Engineer: The target is a carrier domain-containing protein from Adineta steineri: MEDLIHSYPILKTRLEHLIDQTRLNSNANSGISTNGNEITIPSISTYISTLLATSNLDVNEALTVQGLDSLLAVELSAGLKKQFGLVISQLALLGGLSVKQIVESVSI

The starting binder is a nanobody: DVQLQESGGGLVQAGGSLRLSCAASGSIFSFYYMGWWRQAPGKEREFVARIYSSGNTYLADSVKGRFTISIDSAENTLALQMNRLKPEDTAVYYCFAYDGRGYWGQGTQVTVSS

Co-folded model of the target and the binder:
Amino acid sequence: MEDLIHSYPILKTRLEHLIDQTRLNSNANSGISTNGNEITIPSISTYISTLLATSNLDVNEALTVQGLDSLLAVELSAGLKKQFGLVISQLALLGGLSVKQIVESVSI
Amino acid sequence: DVQLQESGGGLVQAGGSLRLSCAASGSIFSFYYMGWWRQAPGKEREFVARIYSSGNTYLADSVKGRFTISIDSAENTLALQMNRLKPEDTAVYYCFAYDGRGYWGQGTQVTVSS
Repeated sequence: MEDLIHSYPILKTRLEHLIDQTRLNSNANSGISTNGNEITIPSISTYISTLLATSNLDVNEALTVQGLDSLLAVELSAGLKKQFGLVISQLALLGGLSVKQIVESVSI
Repeated sequence: DVQLQESGGGLVQAGGSLRLSCAASGSIFSFYYMGWWRQAPGKEREFVARIYSSGNTYLADSVKGRFTISIDSAENTLALQMNRLKPEDTAVYYCFAYDGRGYWGQGTQVTVSS
């Protein structure tokens, strides 16, 4: 039963009306900072999953325990800026940020 | 469009060696990194090794000291040298390349018998 929550943020845009998407959307939308791609847990997860070549990205775990090293952090920092307008240094990324923390770091 | 083709898989006894190759349709130096992943039956696909365009490499702890990842510029191929193979190395091995997009090969079977 709990597998439904894990399948929605990464693989599909299909939403169950019974799932509280307001919680996910409010976290994602609180930090929109550019006119490019919207900064949300699904969009950041999709980008980082491609960079790390993983289908099992945990949005709550530090990226450093999920395959992020110093060289990938350089590319991630550049890509977050280019695709999302999100300025996060390689040092911050290597400090143990998760996808959720990256999305939450955006503030008005 | 990028195409990746693996070769060199097969059956080998424990303690043996295999060398996998991955041919790319374009220059392998156009990628930020290339690497190898593997998937055993009933398990999730897992990271094995990657090599950056700089030449720097990173290997999973489970294969450090046994596997070597390299680029053969003359043949325009990515290689994985696998030594001291164990039955737990049995899997389909996939080549992956990243240039802002991710590209997967079709996979090659490696089977290590006891």

Where do they meet?

Analyst: The structures and all effects on binding are a model's predictions, with no assay behind them. Numbering runs sequentially along each chain, without an antibody scheme.

One part of the target's site includes helical Thr50 and Leu51 and the loop residues Ala53 and Asn56. The binder meets it with Tyr33 of CDR1, Phe96 and Tyr98 of CDR3, and framework residues Trp37, Glu44 and Trp104. The other part includes the target's loop residues Gly67 and Asp69 and helical Leu71, Leu72 and Glu75, mostly facing CDR1 and CDR2.

Engineer: The starting binder is the current lead. What happens with Tyr98 to Phe, in CDR3?

Analyst: It is expected to hurt. Tyr98 lies against the target's Thr50, Leu51 and Glu75, while Phe trades Glu75 for Tyr47. The binder shifts, and its Arg50 loses a hydrogen bond to the backbone of target Gly67. The hydroxyl may help seat the ring beside polar Glu75.

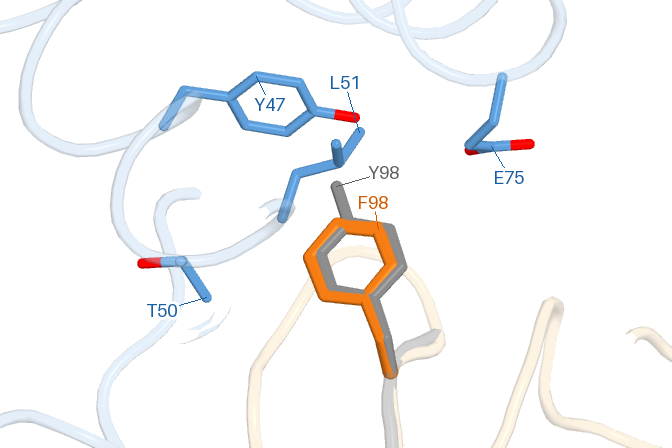
Tyr98 to Phe near target Tyr47, Thr50, Leu51 and Glu75, overlaid on the new pose, with the old side chain gray, the new orange and the target blue. These views use one predicted model apiece and draw its polar contacts as dashes; the discussion ignores those that don't recur across predictions.

Engineer: And Arg101 to Lys, in the same loop?

Analyst: That is computed to be about neutral, and it is not kept. The pose moves, but either side chain only grazes target Thr50, so exchanging one positive residue for another probably matters little here.

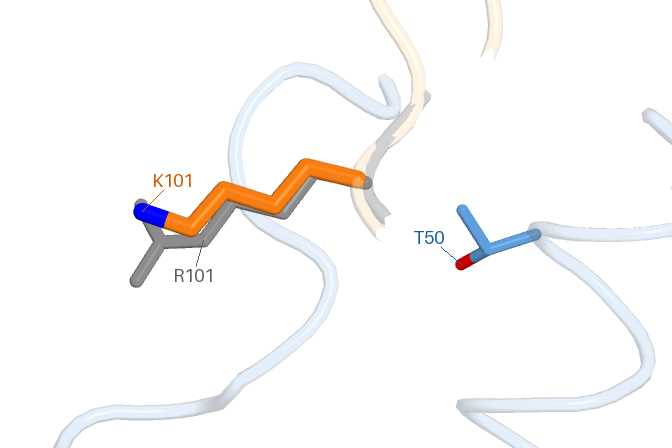
Arg101 to Lys beside target Thr50, overlaid on the new pose.

Engineer: What about Arg50 to Leu in CDR2, with Tyr98 to Gly?

Analyst: The pair is expected to hurt badly. Binder Arg50 normally forms a salt bridge with target Asp69, bonds to the Gly67 backbone and rests against Leu72. Leucine cannot supply those polar interactions, and glycine removes the ring covering target Thr50 and Leu51. The variant has no reliable placement, and the blame cannot be divided between the changes.

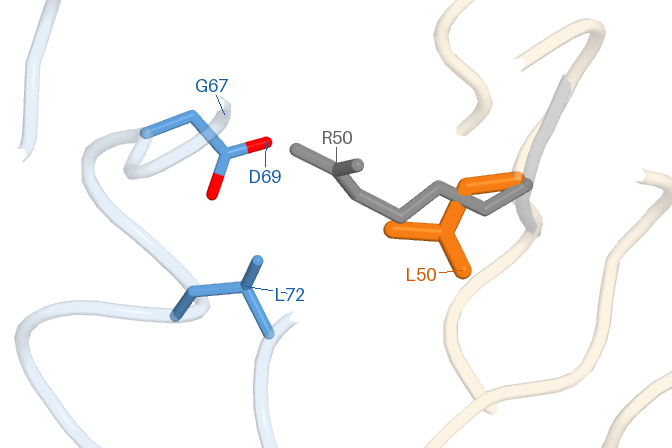
Arg50 to Leu on the earlier pose, with target Gly67, Asp69 and Leu72.

Engineer: How does Tyr52 to Leu, in CDR2, fare?

Analyst: It is computed to be strongly unfavorable. Tyr52 hydrogen-bonds to target Asp69 while lying against that residue, Leu71 and Leu72. With leucine, the binding arrangement is uncertain. Hydrophobicity alone seems insufficient where tyrosine offers both a broad ring and a polar tip.

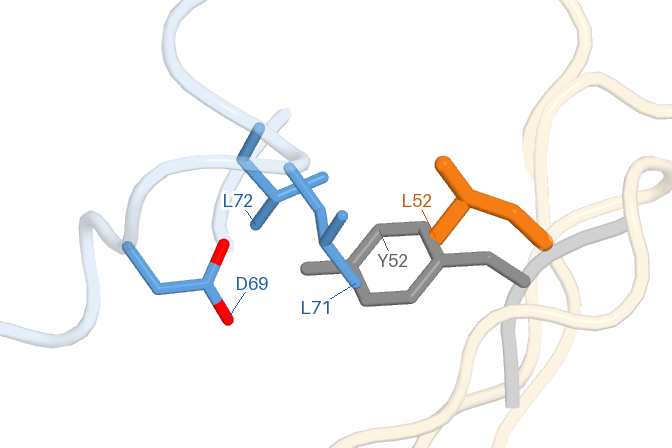
Tyr52 to Leu beside target Asp69, Leu71 and Leu72.

Engineer: And Phe96 to Leu, in CDR3?

Analyst: This is expected to hurt greatly. Phe96 joins the binder's Trp37 and Trp104 around target Ala53, and the leucine variant cannot be placed with confidence. Alanine protrudes so little that enclosing it may take a large, flat partner.

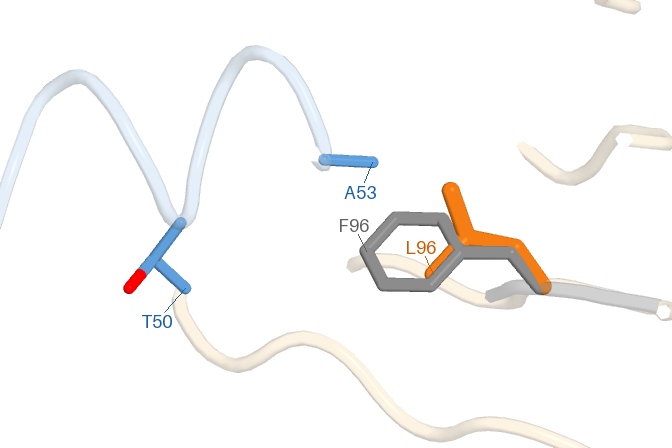
Phe96 to Leu on the earlier pose, with target Thr50 and Ala53.

Engineer: What comes of Tyr58 to His in CDR2, together with Tyr98 to Val?

Analyst: The combination is computed to be very unfavorable, leaving no dependable pose. Tyr58 only brushes target Asp69, whereas Tyr98 spans target Thr50, Leu51 and Glu75. Short, branched valine probably cannot cover that surface, though this trial does not isolate it.

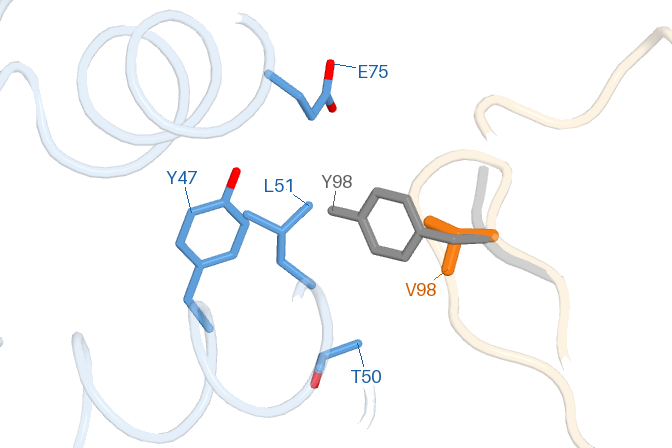
Tyr98 to Val on the earlier pose, with target Tyr47, Thr50, Leu51 and Glu75.

Engineer: What about the binder's Asn56 to Asp, in CDR2?

Analyst: It is expected to help, and this variant becomes the current lead. Both side chains rest against target Leu71. Aspartate keeps nearly the same shape and adds a negative charge, but it gains no salt bridge with the target, so the contacts do not explain the benefit.

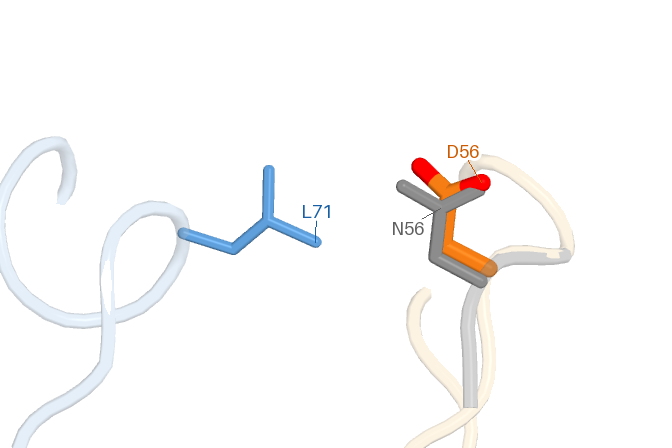
Binder Asn56 to Asp beside target Leu71.

Engineer: With Asp56 carried forward, what do Arg50 to Lys and Tyr52 to Val do?

Analyst: Together they are expected to hurt severely, and the binder's position becomes uncertain. Both original residues engage target Asp69. Lysine keeps the charge but lacks arginine's branched head, which may be needed to reach target Gly67 as well. Valine offers neither a hydroxyl nor a ring. Either loss could be responsible.

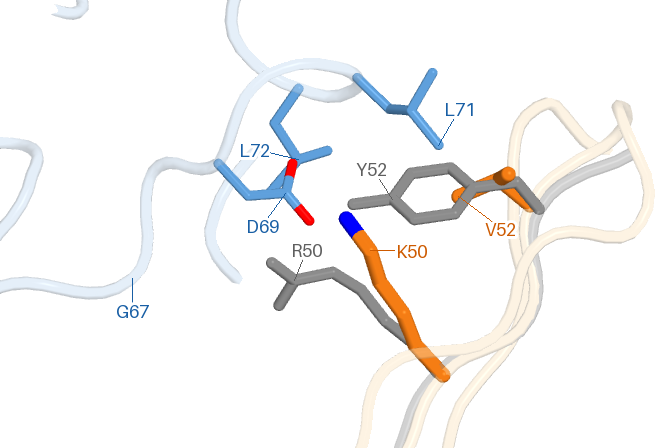
Arg50 to Lys and Tyr52 to Val on the earlier pose, with target Gly67, Asp69, Leu71 and Leu72.

Engineer: And Tyr52 to Asp alone?

Analyst: That is computed to be highly unfavorable, with no trustworthy pose. It replaces a hydrogen-bond donor to target Asp69 with a like charge and removes the ring from Leu71 and Leu72. Repulsion and lost nonpolar contact are both plausible costs.

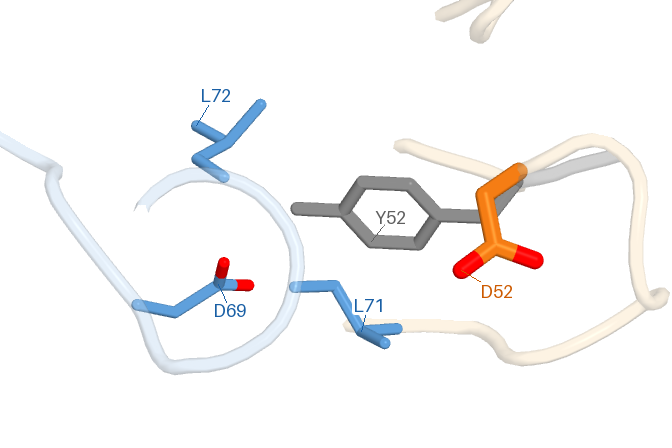
Tyr52 to Asp on the earlier pose, with target Asp69, Leu71 and Leu72.

Engineer: How about Phe29 to Ser with Tyr32 to Phe, both in CDR1?

Analyst: The pair is computed to be favorable, and both changes join Asp56 in the current lead. Going into this trial, Tyr32 lies against target Glu75. Phe32 keeps that contact and adds Leu72, whose hydrocarbon side chain may suit the less polar ring. Position 29 has no consistent target contact before or after, but an indirect effect on the loop is possible, so neither change gets sole credit.

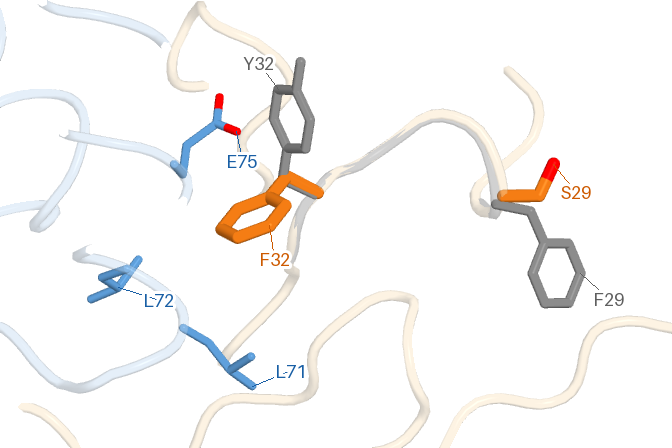
Tyr32 to Phe and Phe29 to Ser, overlaid on the new pose, with target Leu71, Leu72 and Glu75.

Engineer: What happens with Tyr52 to Trp and Tyr58 to Arg?

Analyst: They are expected to hurt a great deal. Trp52 still covers target Leu71 and Leu72 but lacks the hydrogen bond to Asp69. Arg58 makes a salt bridge with Asp69, which Tyr58 only skims. Meanwhile the binder shifts, its Arg50 loses its bonds to Asp69 and Gly67, and its Phe32 leaves Leu72. The new salt bridge apparently cannot repay the disruption of the existing network.

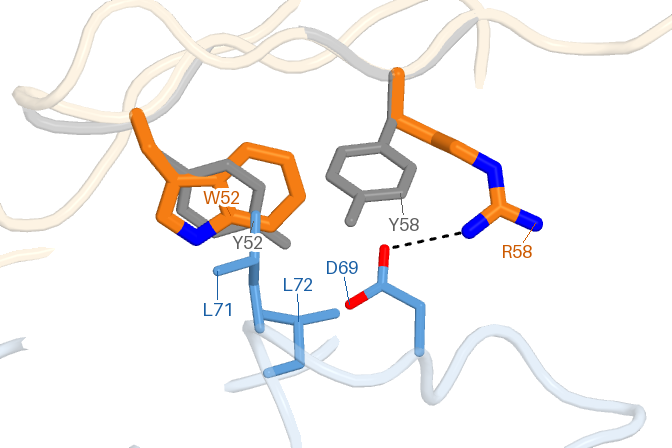
Tyr52 to Trp and Tyr58 to Arg, overlaid on the new pose, with target Asp69, Leu71 and Leu72.

Engineer: And Tyr33 to Gly in CDR1, with Gly100 to Asn in CDR3?

Analyst: This is computed to be strongly unfavorable, and no convincing arrangement emerges. Tyr33 links the two parts of the site, bonding to the backbone of target Leu51 and leaning on Leu72. Losing that link is a likely cause. Gly100 has no regular target contact, though replacing it could restrict the loop.

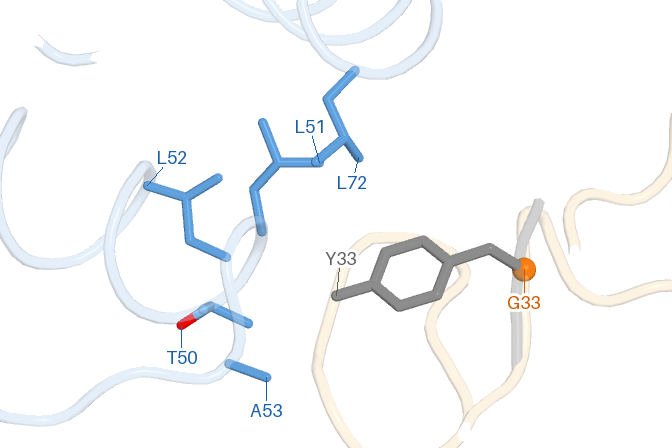
Tyr33 to Gly on the earlier pose, with target Thr50, Leu51, Leu52, Ala53 and Leu72.

Engineer: What does Tyr52 to Asn do?

Analyst: It is expected to hurt badly, leaving the pose unresolved. Asparagine can donate a hydrogen bond, but it is probably too short and polar to reach target Asp69 while covering Leu71 and Leu72. Because it is neutral, this also suggests that repulsion is not the whole problem with aspartate here.

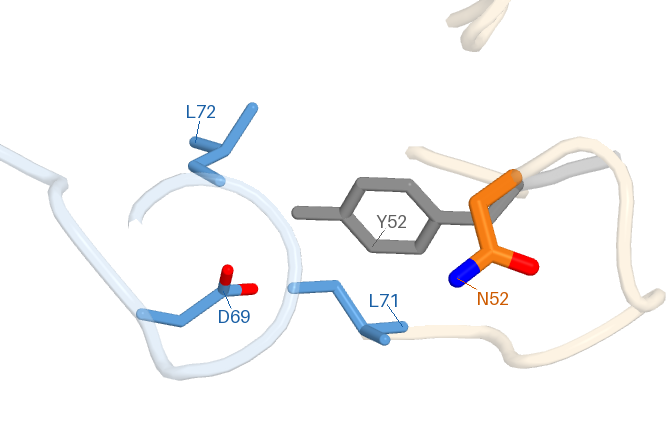
Tyr52 to Asn on the earlier pose, with target Asp69, Leu71 and Leu72.

Engineer: How do Phe32 to Leu and Tyr33 to Glu fare together?

Analyst: They are computed to be very unfavorable, with no reliable placement. Both original rings touch target Leu72, and Tyr33 also bonds to the Leu51 backbone. Leucine offers less surface, while glutamate would bring a charge to a largely nonpolar spot. Their separate effects are unknown.

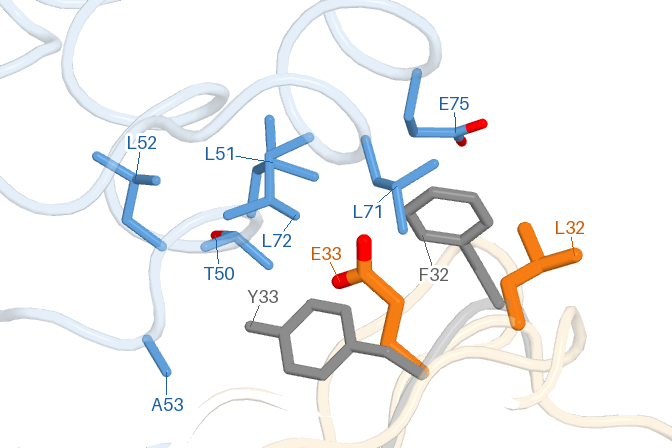
Tyr33 to Glu and Phe32 to Leu on the earlier pose, with target Thr50 through Ala53, Leu71, Leu72 and Glu75.

Engineer: What about Tyr33 to Phe with Phe96 to Tyr?

Analyst: That pairing is expected to hurt greatly. Phe33 stays against target Leu72 but cannot bond to the Leu51 backbone. Tyr96 keeps target Ala53 and gains a bond to the Thr50 backbone. The binder moves, however, separating its Phe32 from Leu72 and breaking its Arg50 bond to Gly67. Even with both rings retained, the placement of hydroxyls seems to matter, though either change could drive the loss.

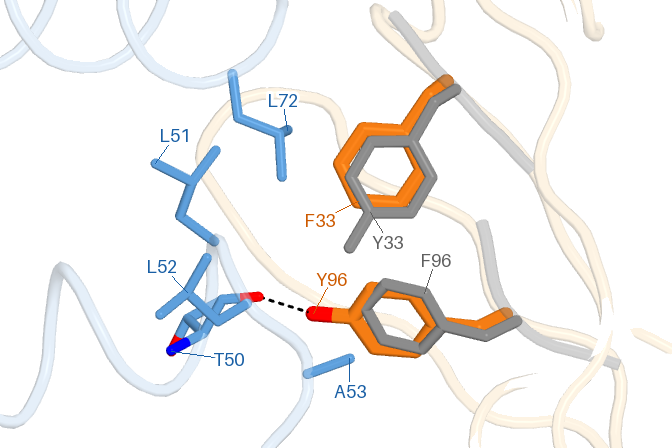
Tyr33 to Phe and Phe96 to Tyr near target Thr50 through Ala53 and Leu72.

Engineer: And Tyr98 to Thr with Gly100 to Ser?

Analyst: The result is computed to be highly unfavorable. Thr98 only grazes target Thr50 and Leu51 and no longer reaches Glu75. Ser100 gains a hydrogen bond to target Gln83, but in the altered pose binder Glu44 loses its bond to target Asn56, as does binder Arg50 to Gly67. This fits a need for the Tyr98 ring, although serine may contribute to the shift.

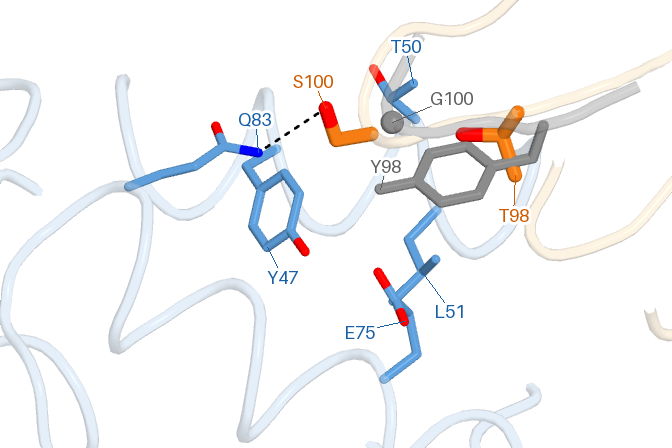
Tyr98 to Thr and Gly100 to Ser near target Tyr47, Thr50, Leu51, Glu75 and Gln83.

Engineer: What follows from Phe32 to Tyr, with Ser53 to Asp in CDR2?

Analyst: It is expected to hurt, so the current lead stands. Tyr32 keeps target Glu75 and bonds to the Leu71 backbone, but gives up Leu72. Binder position 53 makes no lasting target contact in either form. That agrees with the earlier hint favoring phenylalanine at 32, but the added aspartate again prevents a clean comparison.

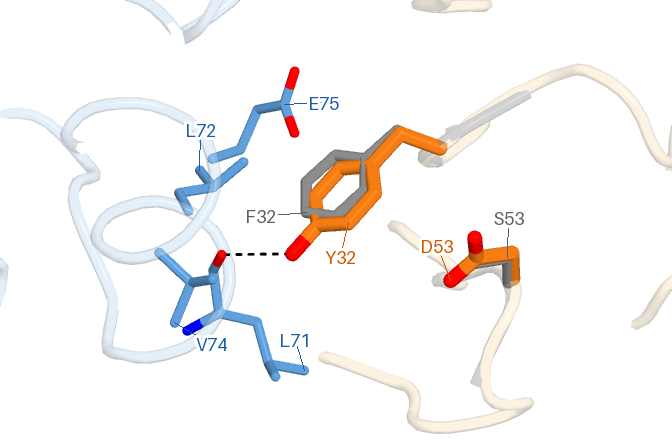
Phe32 to Tyr and Ser53 to Asp, with target Leu71, Leu72, Val74 and Glu75.

Engineer: Which design comes out best overall?

Analyst: The one carrying Phe29 to Ser, Tyr32 to Phe and Asn56 to Asp. It is computed to be far more favorable than the start, with moderate confidence in its predicted interface. Its sequence is: DVQLQESGGGLVQAGGSLRLSCAASGSISSFFYMGWWRQAPGKEREFVARIYSSGDTYLADSVKGRFTISIDSAENTLALQMNRLKPEDTAVYYCFAYDGRGYWGQGTQVTVSS

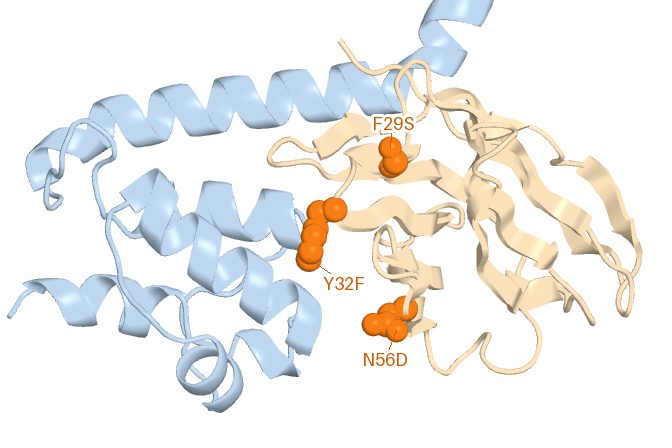
The whole final complex, with the target pale blue, the binder pale orange and the changed side chains Ser29, Phe32 and Asp56 as orange spheres.

Engineer: So what does this target want from a binder?

Analyst: The predictions favor aromatic rings over its nonpolar patches, with well-placed polar bonds alongside. At target Asp69, they favor binder Arg50, which also reaches Gly67, and Tyr52, which also covers Leu71 and Leu72. Along target Thr50 to Ala53, they favor binder Tyr33, Phe96 and Tyr98. Single changes support the choices at 52, 96 and 98, while the evidence for 33 and 50 comes from pairs. The binder's Trp37 and Trp104 also meet Ala53, and its Glu44 bonds to target Asn56, but no trial varies them.

The predictions also prefer Asp at binder position 56, and Phe32 together with Ser29, while 101 accepts Arg or Lys. They argue against shrinking the central rings, removing the hydroxyl of Tyr98, or accepting a new polar bond at the cost of the Arg50 network or the contact with target Leu72.